The target is late endosomal/lysosomal adaptor and MAPK and MTOR activator 5, from Hanseniaspora: MSVDLQQIDLTKLIPHAIGHIAFDENKKIVNCSGIGIERSKNLEEIDQLNDIEVEDNFALIEQGPVKIYIYRNEGQTVAVYSYTGN

The starting binder is an antibody Fv: VH: EVQLVESGGGLIQPGGSLRLSCAASGLTLSKYRTSWVRQAPGKGLEWVSVLYPNGETYYAGSVKGRFTISRDNSKNTLYLQMNSLRAEDTAVYYCARDDADDLKMVWGQGTTVTVSS VL: DIQMTQSPSSLSASVGDRVTITCRASQSIYILLNWYQQKPGKAPKLLIYAATNLESGVPSRFSGSGSGTDFTLTISSLQPEDFATYYCQQFPASPAITFGPGTKVDIK

Computed backbone of the complex, before any changes:
């Protein structure tokens, strides 16, 4: 049984990950996990994530005790939510 | 201080209808995911329904089609309209606000619904 | 929907005992797991949020651990006021907020 090894689970690379949202350049949800399941139901959230400019394909946003790690490449965006407590 | 106060509980016959209210202070309900949770006498906690800021609603299978969750933003009040009530709907009903940012639920003190002949 | 189970369903313990209660989710919920204490006739009281964080005003004898699917609530030295029912709750990993069936802790 083959496994797609090109799909890296970014939630396992980010400390204290609590979920993610992946979406394409048209803001269509590709998949989500954890808190991302709830957050993906908020179109304002997706719009804000899409509007964040990345440097070297990455950006970091802090919302209180939650950090959002954004990776964007070739129109695909992955936002990983991380809970740091502060 | 955030406070959630439920009201509207009481004694009702099977087949009847009742509307529960949850008045909020110290927060704007429309900004949060809000829900109803119930507990039948001697039983565990059972989720009933949830309302999202965007207006989406979800229901437990046991109440779907009979109960409707809603919100009046001008009164900062969450509602649960309960129709076609059954004996198994007898419970204490709690309203709750959750917040993905702090990962906590805030609960009211509950209102009691008794469905019996 | 995410199914939550708890073990044991009940236990008897003496004051001073170390008590361990486990909770399991049917799929990974990361650390999105809360613990509640409930005494008869009272609303549930939050003890632990996000798997390990102690709620303000909760005694330090309570602690939580785990991530993914397996979680533990520990009471390091049981006190008379700790005899209650304890619930785990996944939150907010799905629209359906689900609770474990509860663990009753009784006086031995």
């Amino acid at each position: 049984m083959s496994v797609d090894l090109q799909q890296i689970d970014l939630t396992k690379l980010i400390p204290h990950a609590i979920g993610h949202i992946a979406f394409d350049e048209n803001k269509k949800i590709v998949n989500c996990s954890g808190i991302g399941i709830e957050r993906s139901k908020n179109l304002e959230e997706i719009d804000q994530l899409n509007d964040i400019e990345v440097e070297d394909n990455f950006a970091l946003i802090e919302q209180g005790p939650v950090k959002i790690y954004i990776y964007r490449n070739e129109g695909q965006t992955v936002a990983v939510y991380s809970y740091t407590g502060n | 201080e955030v406070q959630l106060v439920e009201s509207g509980g009481g004694l009702i016959q099977p087949g009847g209808s009742l509307r529960l209210s949850c008045a909020a202070s110290g927060l704007t309900l429309s900004k949060y995911r809000t829900s109803w949770v119930r507990q039948a006498p001697g039983k565990g906690l059972e989720w009933v329904s949830v309302l999202y800021p965007n207006g989406e609603t979800y229901y437990a299978g046991s109440v779907k089609g009979r109960f409707t969750i809603s919100r009046d933003n001008s009164k900062n009040t969450l509602y649960l309209q309960m129709n076609s009530l059954r004996a198994e709907d007898t419970a204490v009903y709690y309203c709750a606000r959750d917040d993905a940012d702090d990962l906590k639920m805030v609960w009211g003190q509950g209102t009691t619904v008794t469905v019996s002949s | 929907d995410i199914q939550m189970t708890q073990s044991p369903s009940s236990l008897s313990a003496s004051v001073g005992d170390r008590v361990t209660i486990t909770c399991r989710a049917s799929q990974s919920i990361y650390i999105l797991l809360n613990w509640y204490q409930q005494k008869p006739g009272k609303a549930p009281k939050l003890l632990i949020y996000a798997a390990t964080n102690l709620e303000s005003g909760v005694p330090s004898r309570f602690s939580g651990s785990g991530s993914g699917t397996d979680f533990t609530l520990t009471i390091s030295s049981l006190q008379p006021e700790d005899f209650a029912t304890y619930y785990c709750q996944q939150f907010p990993a799905s629209p359906a907020i689900t609770f474990g069936p509860g663990t009753k802790v009784d006086i031995k």

Binder residues carry H: or L: for the heavy or light chain and are numbered sequentially along each; target residues have no prefix. The light chain and H:L103 cover a largely nonpolar patch around I18, G34, I35 and Y83, while the heavy-chain loops meet a charged helical stretch bearing E38, R39 and K41. All structures here are computed, so every effect on binding is a prediction rather than a measurement.

## H:R33->N/H:N54->L

H:R33 in CDR-H1 rests against E38, and H:N54 in CDR-H2 grazes K41. The double mutant is predicted to underperform the starting sequence, which remains our working design, the best so far.

It has no reliable pose, so neither substitution can be singled out.

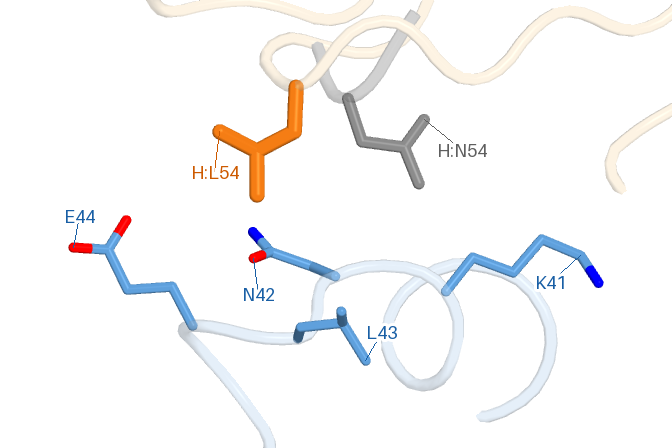
H:N54->L near K41, N42, L43 and E44, with the old side chain gray, the new one orange and target residues blue. In every panel, a dashed line is a polar contact in that particular model; the text counts only contacts that most of the models share.

## H:N54->Y/H:L103->Y

Tyrosines replace H:N54, beside K41, and H:L103, which reaches from CDR-H3 to I18 and Y83. Against the working design, the computed outcome is negative for binding.

No dependable structure emerges. Tyrosine may crowd the leucine's nonpolar site, though either substitution could be responsible.

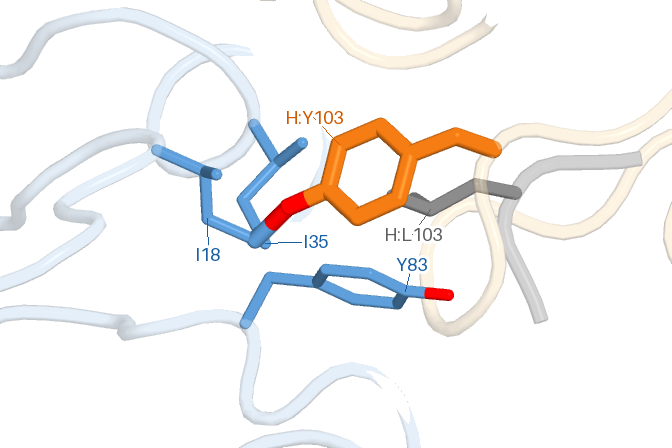
H:L103->Y with I18, I35 and Y83.

## L:L32->F

L:L32 in CDR-L1 nestles against I18, G34 and I35. In the model, phenylalanine appears detrimental to binding.

Its placement is uncertain. Both side chains are hydrophobic, which suggests a problem of size or shape.

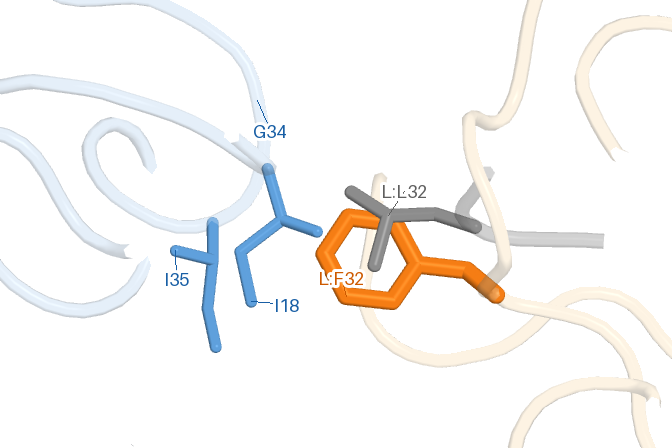
L:L32->F with I18, G34 and I35.

## L:L32->Y

The same leucine, lying against I18, G34 and I35, now becomes tyrosine. Set against the working design, this mutant is a weaker predicted binder.

Again the pose is unsettled. With or without a hydroxyl, a flat ring seems to fit less well than branched leucine.

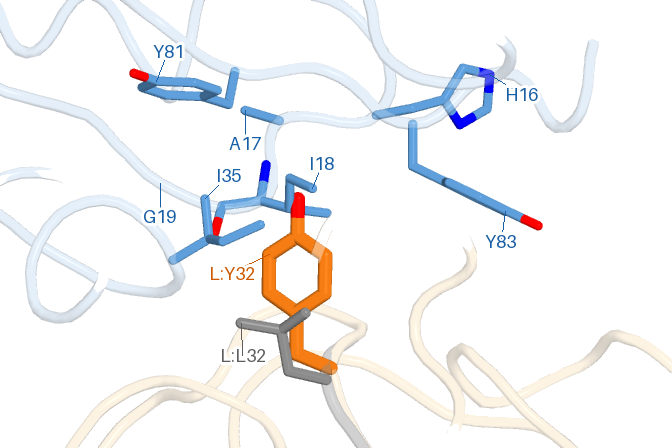
L:L32->Y laid onto the earlier design's pose, with nearby residues including I18, I35 and Y83.

## L:Y30->Q

L:Y30 in CDR-L1 lies across A17, I18, G19 and G34 and hydrogen-bonds to S33. Glutamine yields a binder expected to grip less firmly than the working design.

The new contacts are unclear. Glycines leave backbone exposed for a ring to lie on, and glutamine probably cannot cover that surface as well.

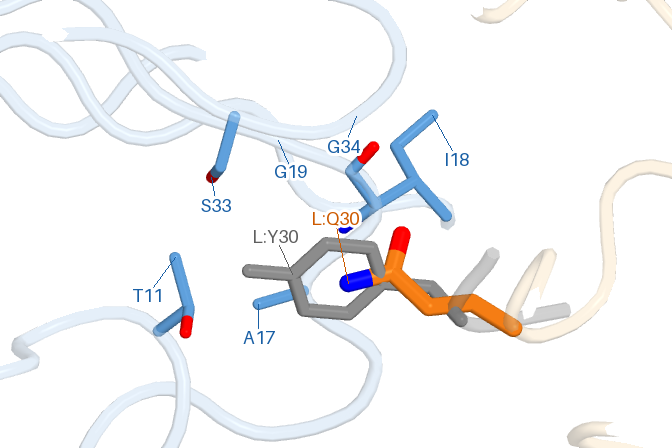
L:Y30->Q with T11, A17, I18, G19, S33 and G34.

## H:D101->Y/L:N53->H

H:D101 in CDR-H3 forms a salt bridge with R39, while L:N53 in CDR-L2 brushes Y83. The predicted effect on binding is neutral, and the working design stays.

H:Y101 contacts R39 and Q63 and hydrogen-bonds to E45, and L:H53 settles against Y83. These gains may offset the lost salt bridge.

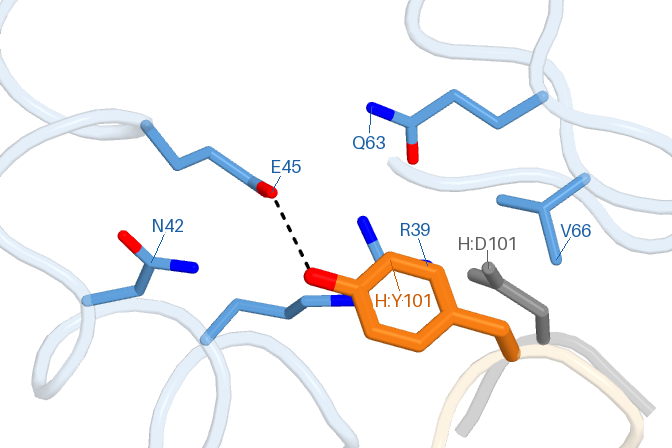
H:D101->Y with R39, N42, E45, Q63 and V66.

## H:L103->R

Arginine replaces the leucine touching I18 and Y83. This mutant's modelled binding falls short of the working design's.

There is no trustworthy pose, but burying a charge against these largely nonpolar side chains is likely costly.

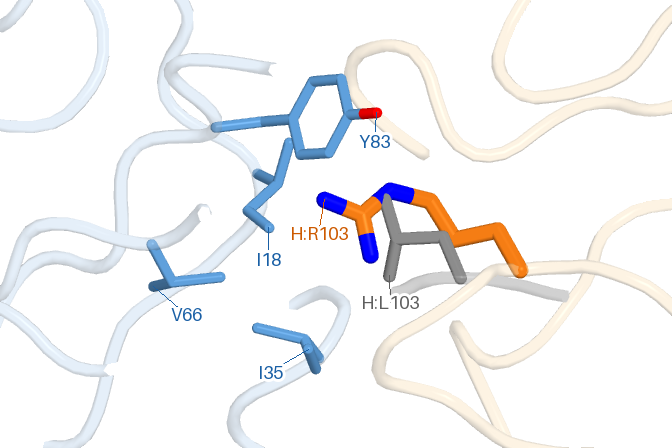
H:L103->R with I18, I35, V66 and Y83.

## H:Y58->T/L:Y30->S

H:Y58 in CDR-H2 hydrogen-bonds to K41, and L:Y30 spans the patch around G19 and S33. Shrinking both has a negative computed effect on binding.

The complex cannot be placed reliably. Losing the L:Y30 ring is a plausible cause, given the glutamine result, but H:T58 may contribute.

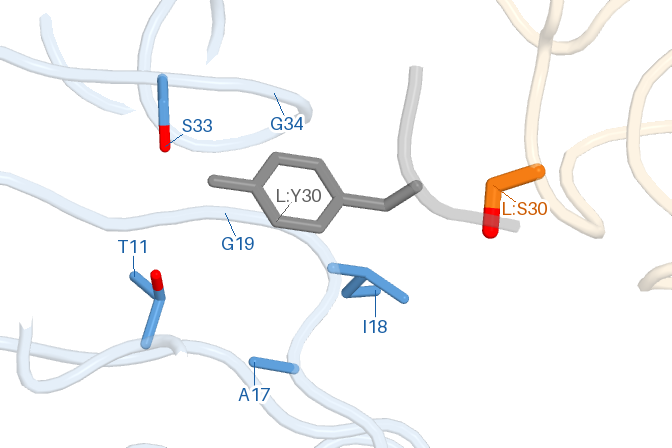
L:Y30->S with T11, A17, I18, G19, S33 and G34.

## H:E56->F

H:E56 in CDR-H2 sits just within reach of K41. Phenylalanine here appears to harm predicted binding.

No clear pose shows why. Even a loosely placed glutamate may attract the lysine, and phenylalanine would remove that charge pairing.

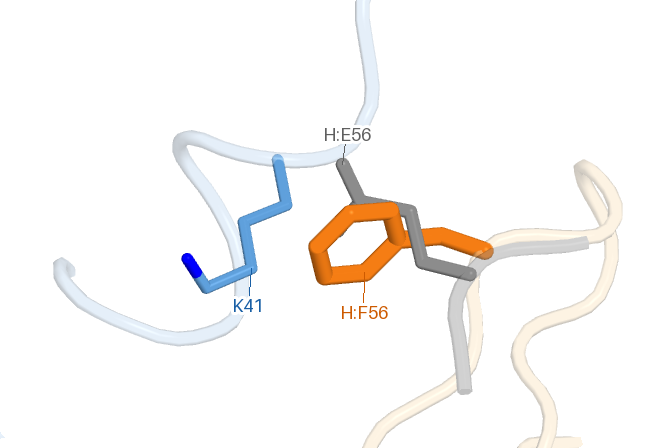
H:E56->F with K41.

## H:A100->S

H:A100 in CDR-H3 touches I35. Compared with the working design, the serine mutant is a stronger predicted binder, and it is carried forward.

Serine keeps the I35 contact and adds hydrogen bonds to E38 and R39. A small polar side chain seems well suited to this border between nonpolar and charged surfaces.

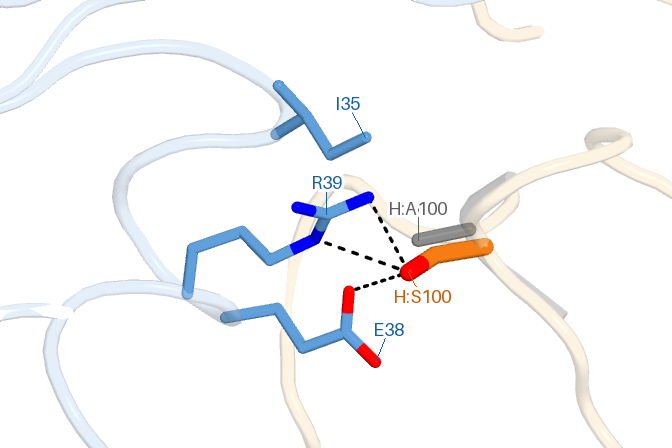
H:A100->S with I35, E38 and R39.

## H:R33->A

The long H:R33 side chain leans on E38. Trimming it to alanine yields a binder predicted to hold the target more firmly, and this becomes the working design.

H:A33 still touches E38. Elsewhere, H:N54 gains a backbone-to-backbone hydrogen bond with K41, H:E56 closes against K41, and H:S100 adds a backbone hydrogen bond to R39. Contacts from H:S100 to I35 and L:Y30 to T11 are lost. Arginine looks like a natural partner for glutamate, but its bulk may have held neighboring loops away from the helix.

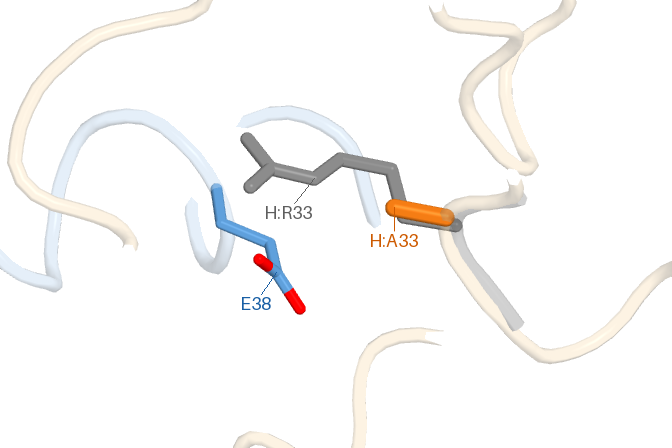
H:R33->A with E38, the old binder laid onto the new pose.

## L:P92->N

L:P92 in CDR-L3 sits against I35 and E38. For asparagine, the computed verdict on binding is unfavorable.

L:N92 still touches I35, forms a backbone hydrogen bond with it and hydrogen-bonds to E38, but L:Y30 loses contact with G19. Proline's rigidity may be worth more than the added bonds.

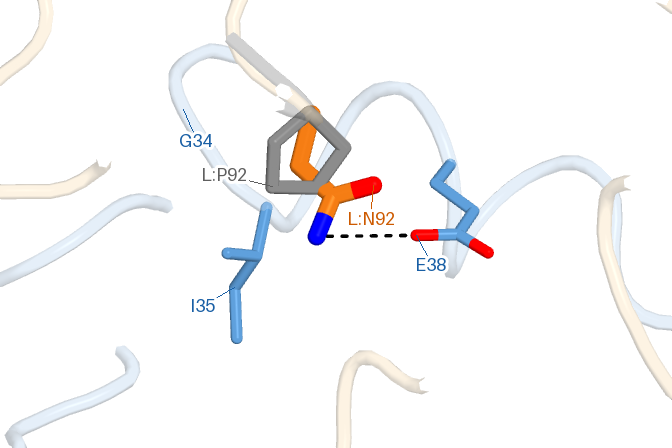
L:P92->N with G34, I35 and E38.

## H:A33->N

The newly installed alanine beside E38 becomes asparagine. In predicted binding, this mutant trails the working design by a wide margin.

H:N33 touches E38 and even hydrogen-bonds to it, so the contacts alone do not explain the drop. Together with the arginine result, it suggests that larger polar groups are hard to accommodate here.

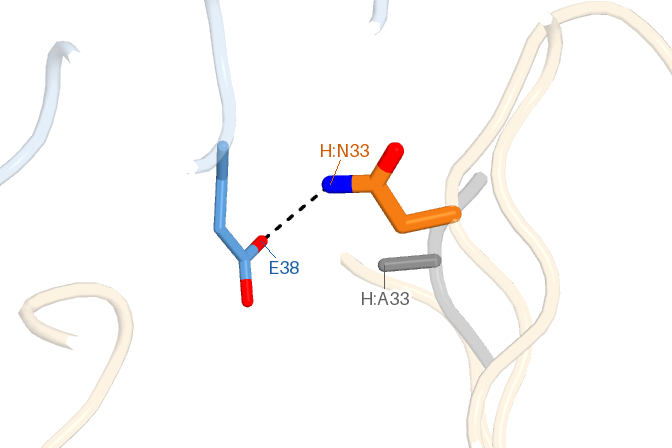
H:A33->N with E38.

## H:Y58->F/L:Y49->R

H:Y58 now rests on K41, while the framework residue L:Y49 only skims Y83 and N86. The computed outcome is positive for binding, and both substitutions join the working design.

H:F58 keeps the K41 contact, L:R49 hydrogen-bonds to Y83, and H:S100 regains I35. Arginine's reach may help, and the H:Y58 hydroxyl seems dispensable, but neither substitution is tested alone.

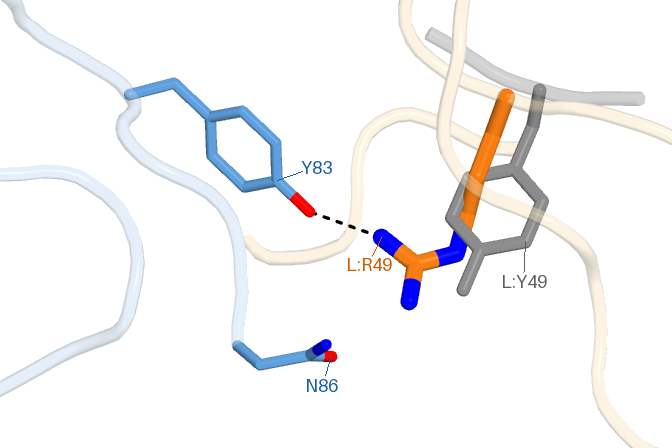
L:Y49->R with Y83 and N86.

## H:N54->D

H:N54 lies against K41, their backbones joined by a hydrogen bond. Aspartate appears detrimental to modelled binding.

Both interactions survive, but no salt bridge forms from H:D54, and H:F58 loses contact with K41. Another negative charge near H:E56 may shift the loop.

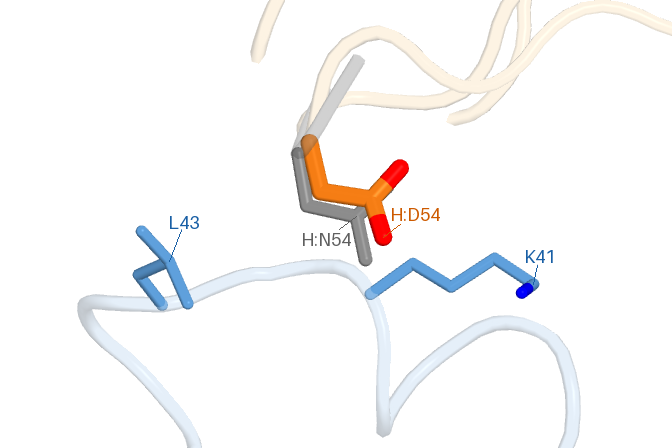
H:N54->D with K41 and L43.

## H:S100->D

H:S100 touches I35 and makes side-chain and backbone hydrogen bonds to R39. The aspartate mutant is predicted to bind about as well as the working design, so serine stays.

H:D100 keeps I35 and the backbone bond and forms a salt bridge with R39, but it also sits close to E38. Attraction and repulsion may roughly cancel.

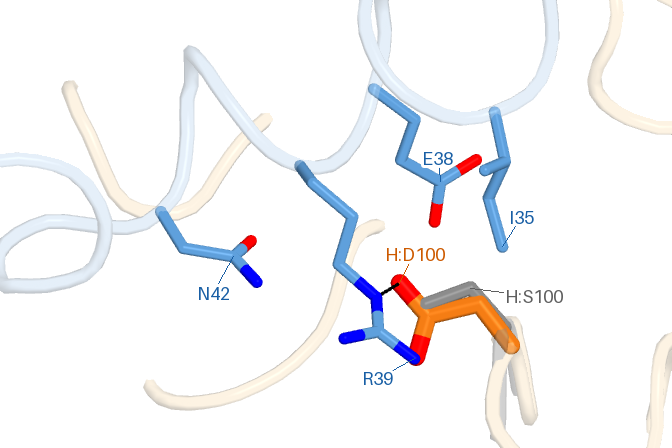
H:S100->D with I35, E38, R39 and N42.

## L:N53->I/L:P92->Q

L:N53 now contacts Y83, and L:P92 meets I35 and E38. Replacing both yields a binder expected to grip far less firmly than the working design.

No convincing pose is found. Losing proline would fit the earlier asparagine result, although the isoleucine may share the blame.

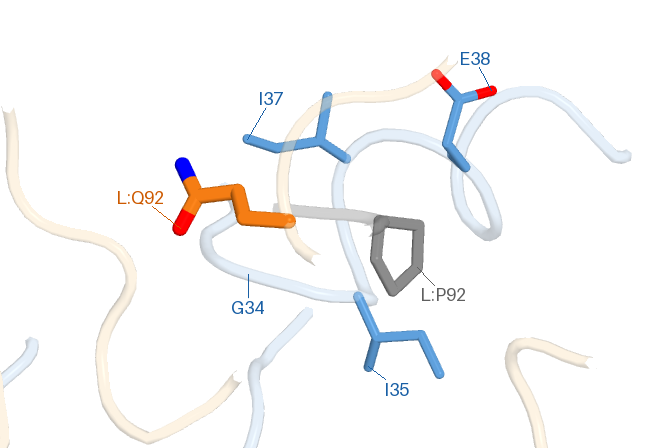
L:P92->Q with G34, I35, I37 and E38.

## The final design

The best design carries H:R33->A/H:Y58->F/H:A100->S/L:Y49->R: VH: EVQLVESGGGLIQPGGSLRLSCAASGLTLSKYATSWVRQAPGKGLEWVSVLYPNGETFYAGSVKGRFTISRDNSKNTLYLQMNSLRAEDTAVYYCARDDSDDLKMVWGQGTTVTVSS VL: DIQMTQSPSSLSASVGDRVTITCRASQSIYILLNWYQQKPGKAPKLLIRAATNLESGVPSRFSGSGSGTDFTLTISSLQPEDFATYYCQQFPASPAITFGPGTKVDIK

Its predicted binding is far better than the starting design's, and its interface is modelled with moderate confidence.

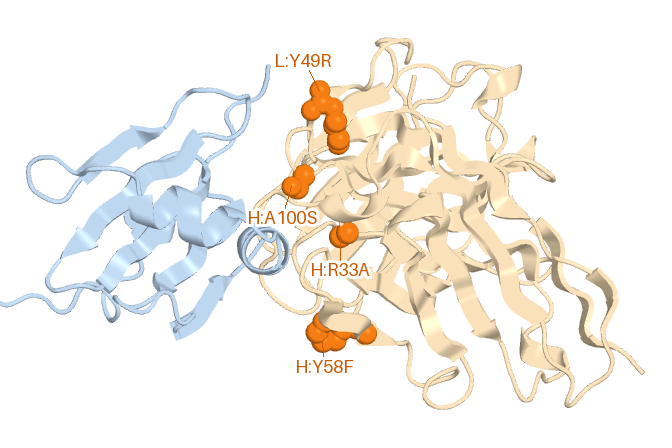
The final complex, with the target pale blue, the binder pale orange and side chains that differ from the start as orange spheres.

## What this target wants

On the patch around I18, G34, I35 and Y83, the predictions favor keeping the original shapes: a tyrosine ring at L:Y30, leucines at L:L32 and H:L103, and proline at L:P92. L:R49, bonded to Y83, is favored in combination with H:F58 against K41.

Along the charged helix, they favor a small H:A33 beside E38 and a compact hydrogen-bonding H:S100 beside R39. A neutral H:N54 meets the K41 backbone, while acidic H:E56 and H:D101 pair with K41 and R39, though the latter salt bridge seems exchangeable for other contacts.

The predictions argue against aromatic rings at L:L32 or H:E56, a positive charge at H:L103, a negative one at H:N54 and larger polar side chains at H:A33. They also caution against chasing hydrogen bonds to E38: asparagine supplies one from either H:33 or L:92, yet both mutants are predicted to bind more weakly.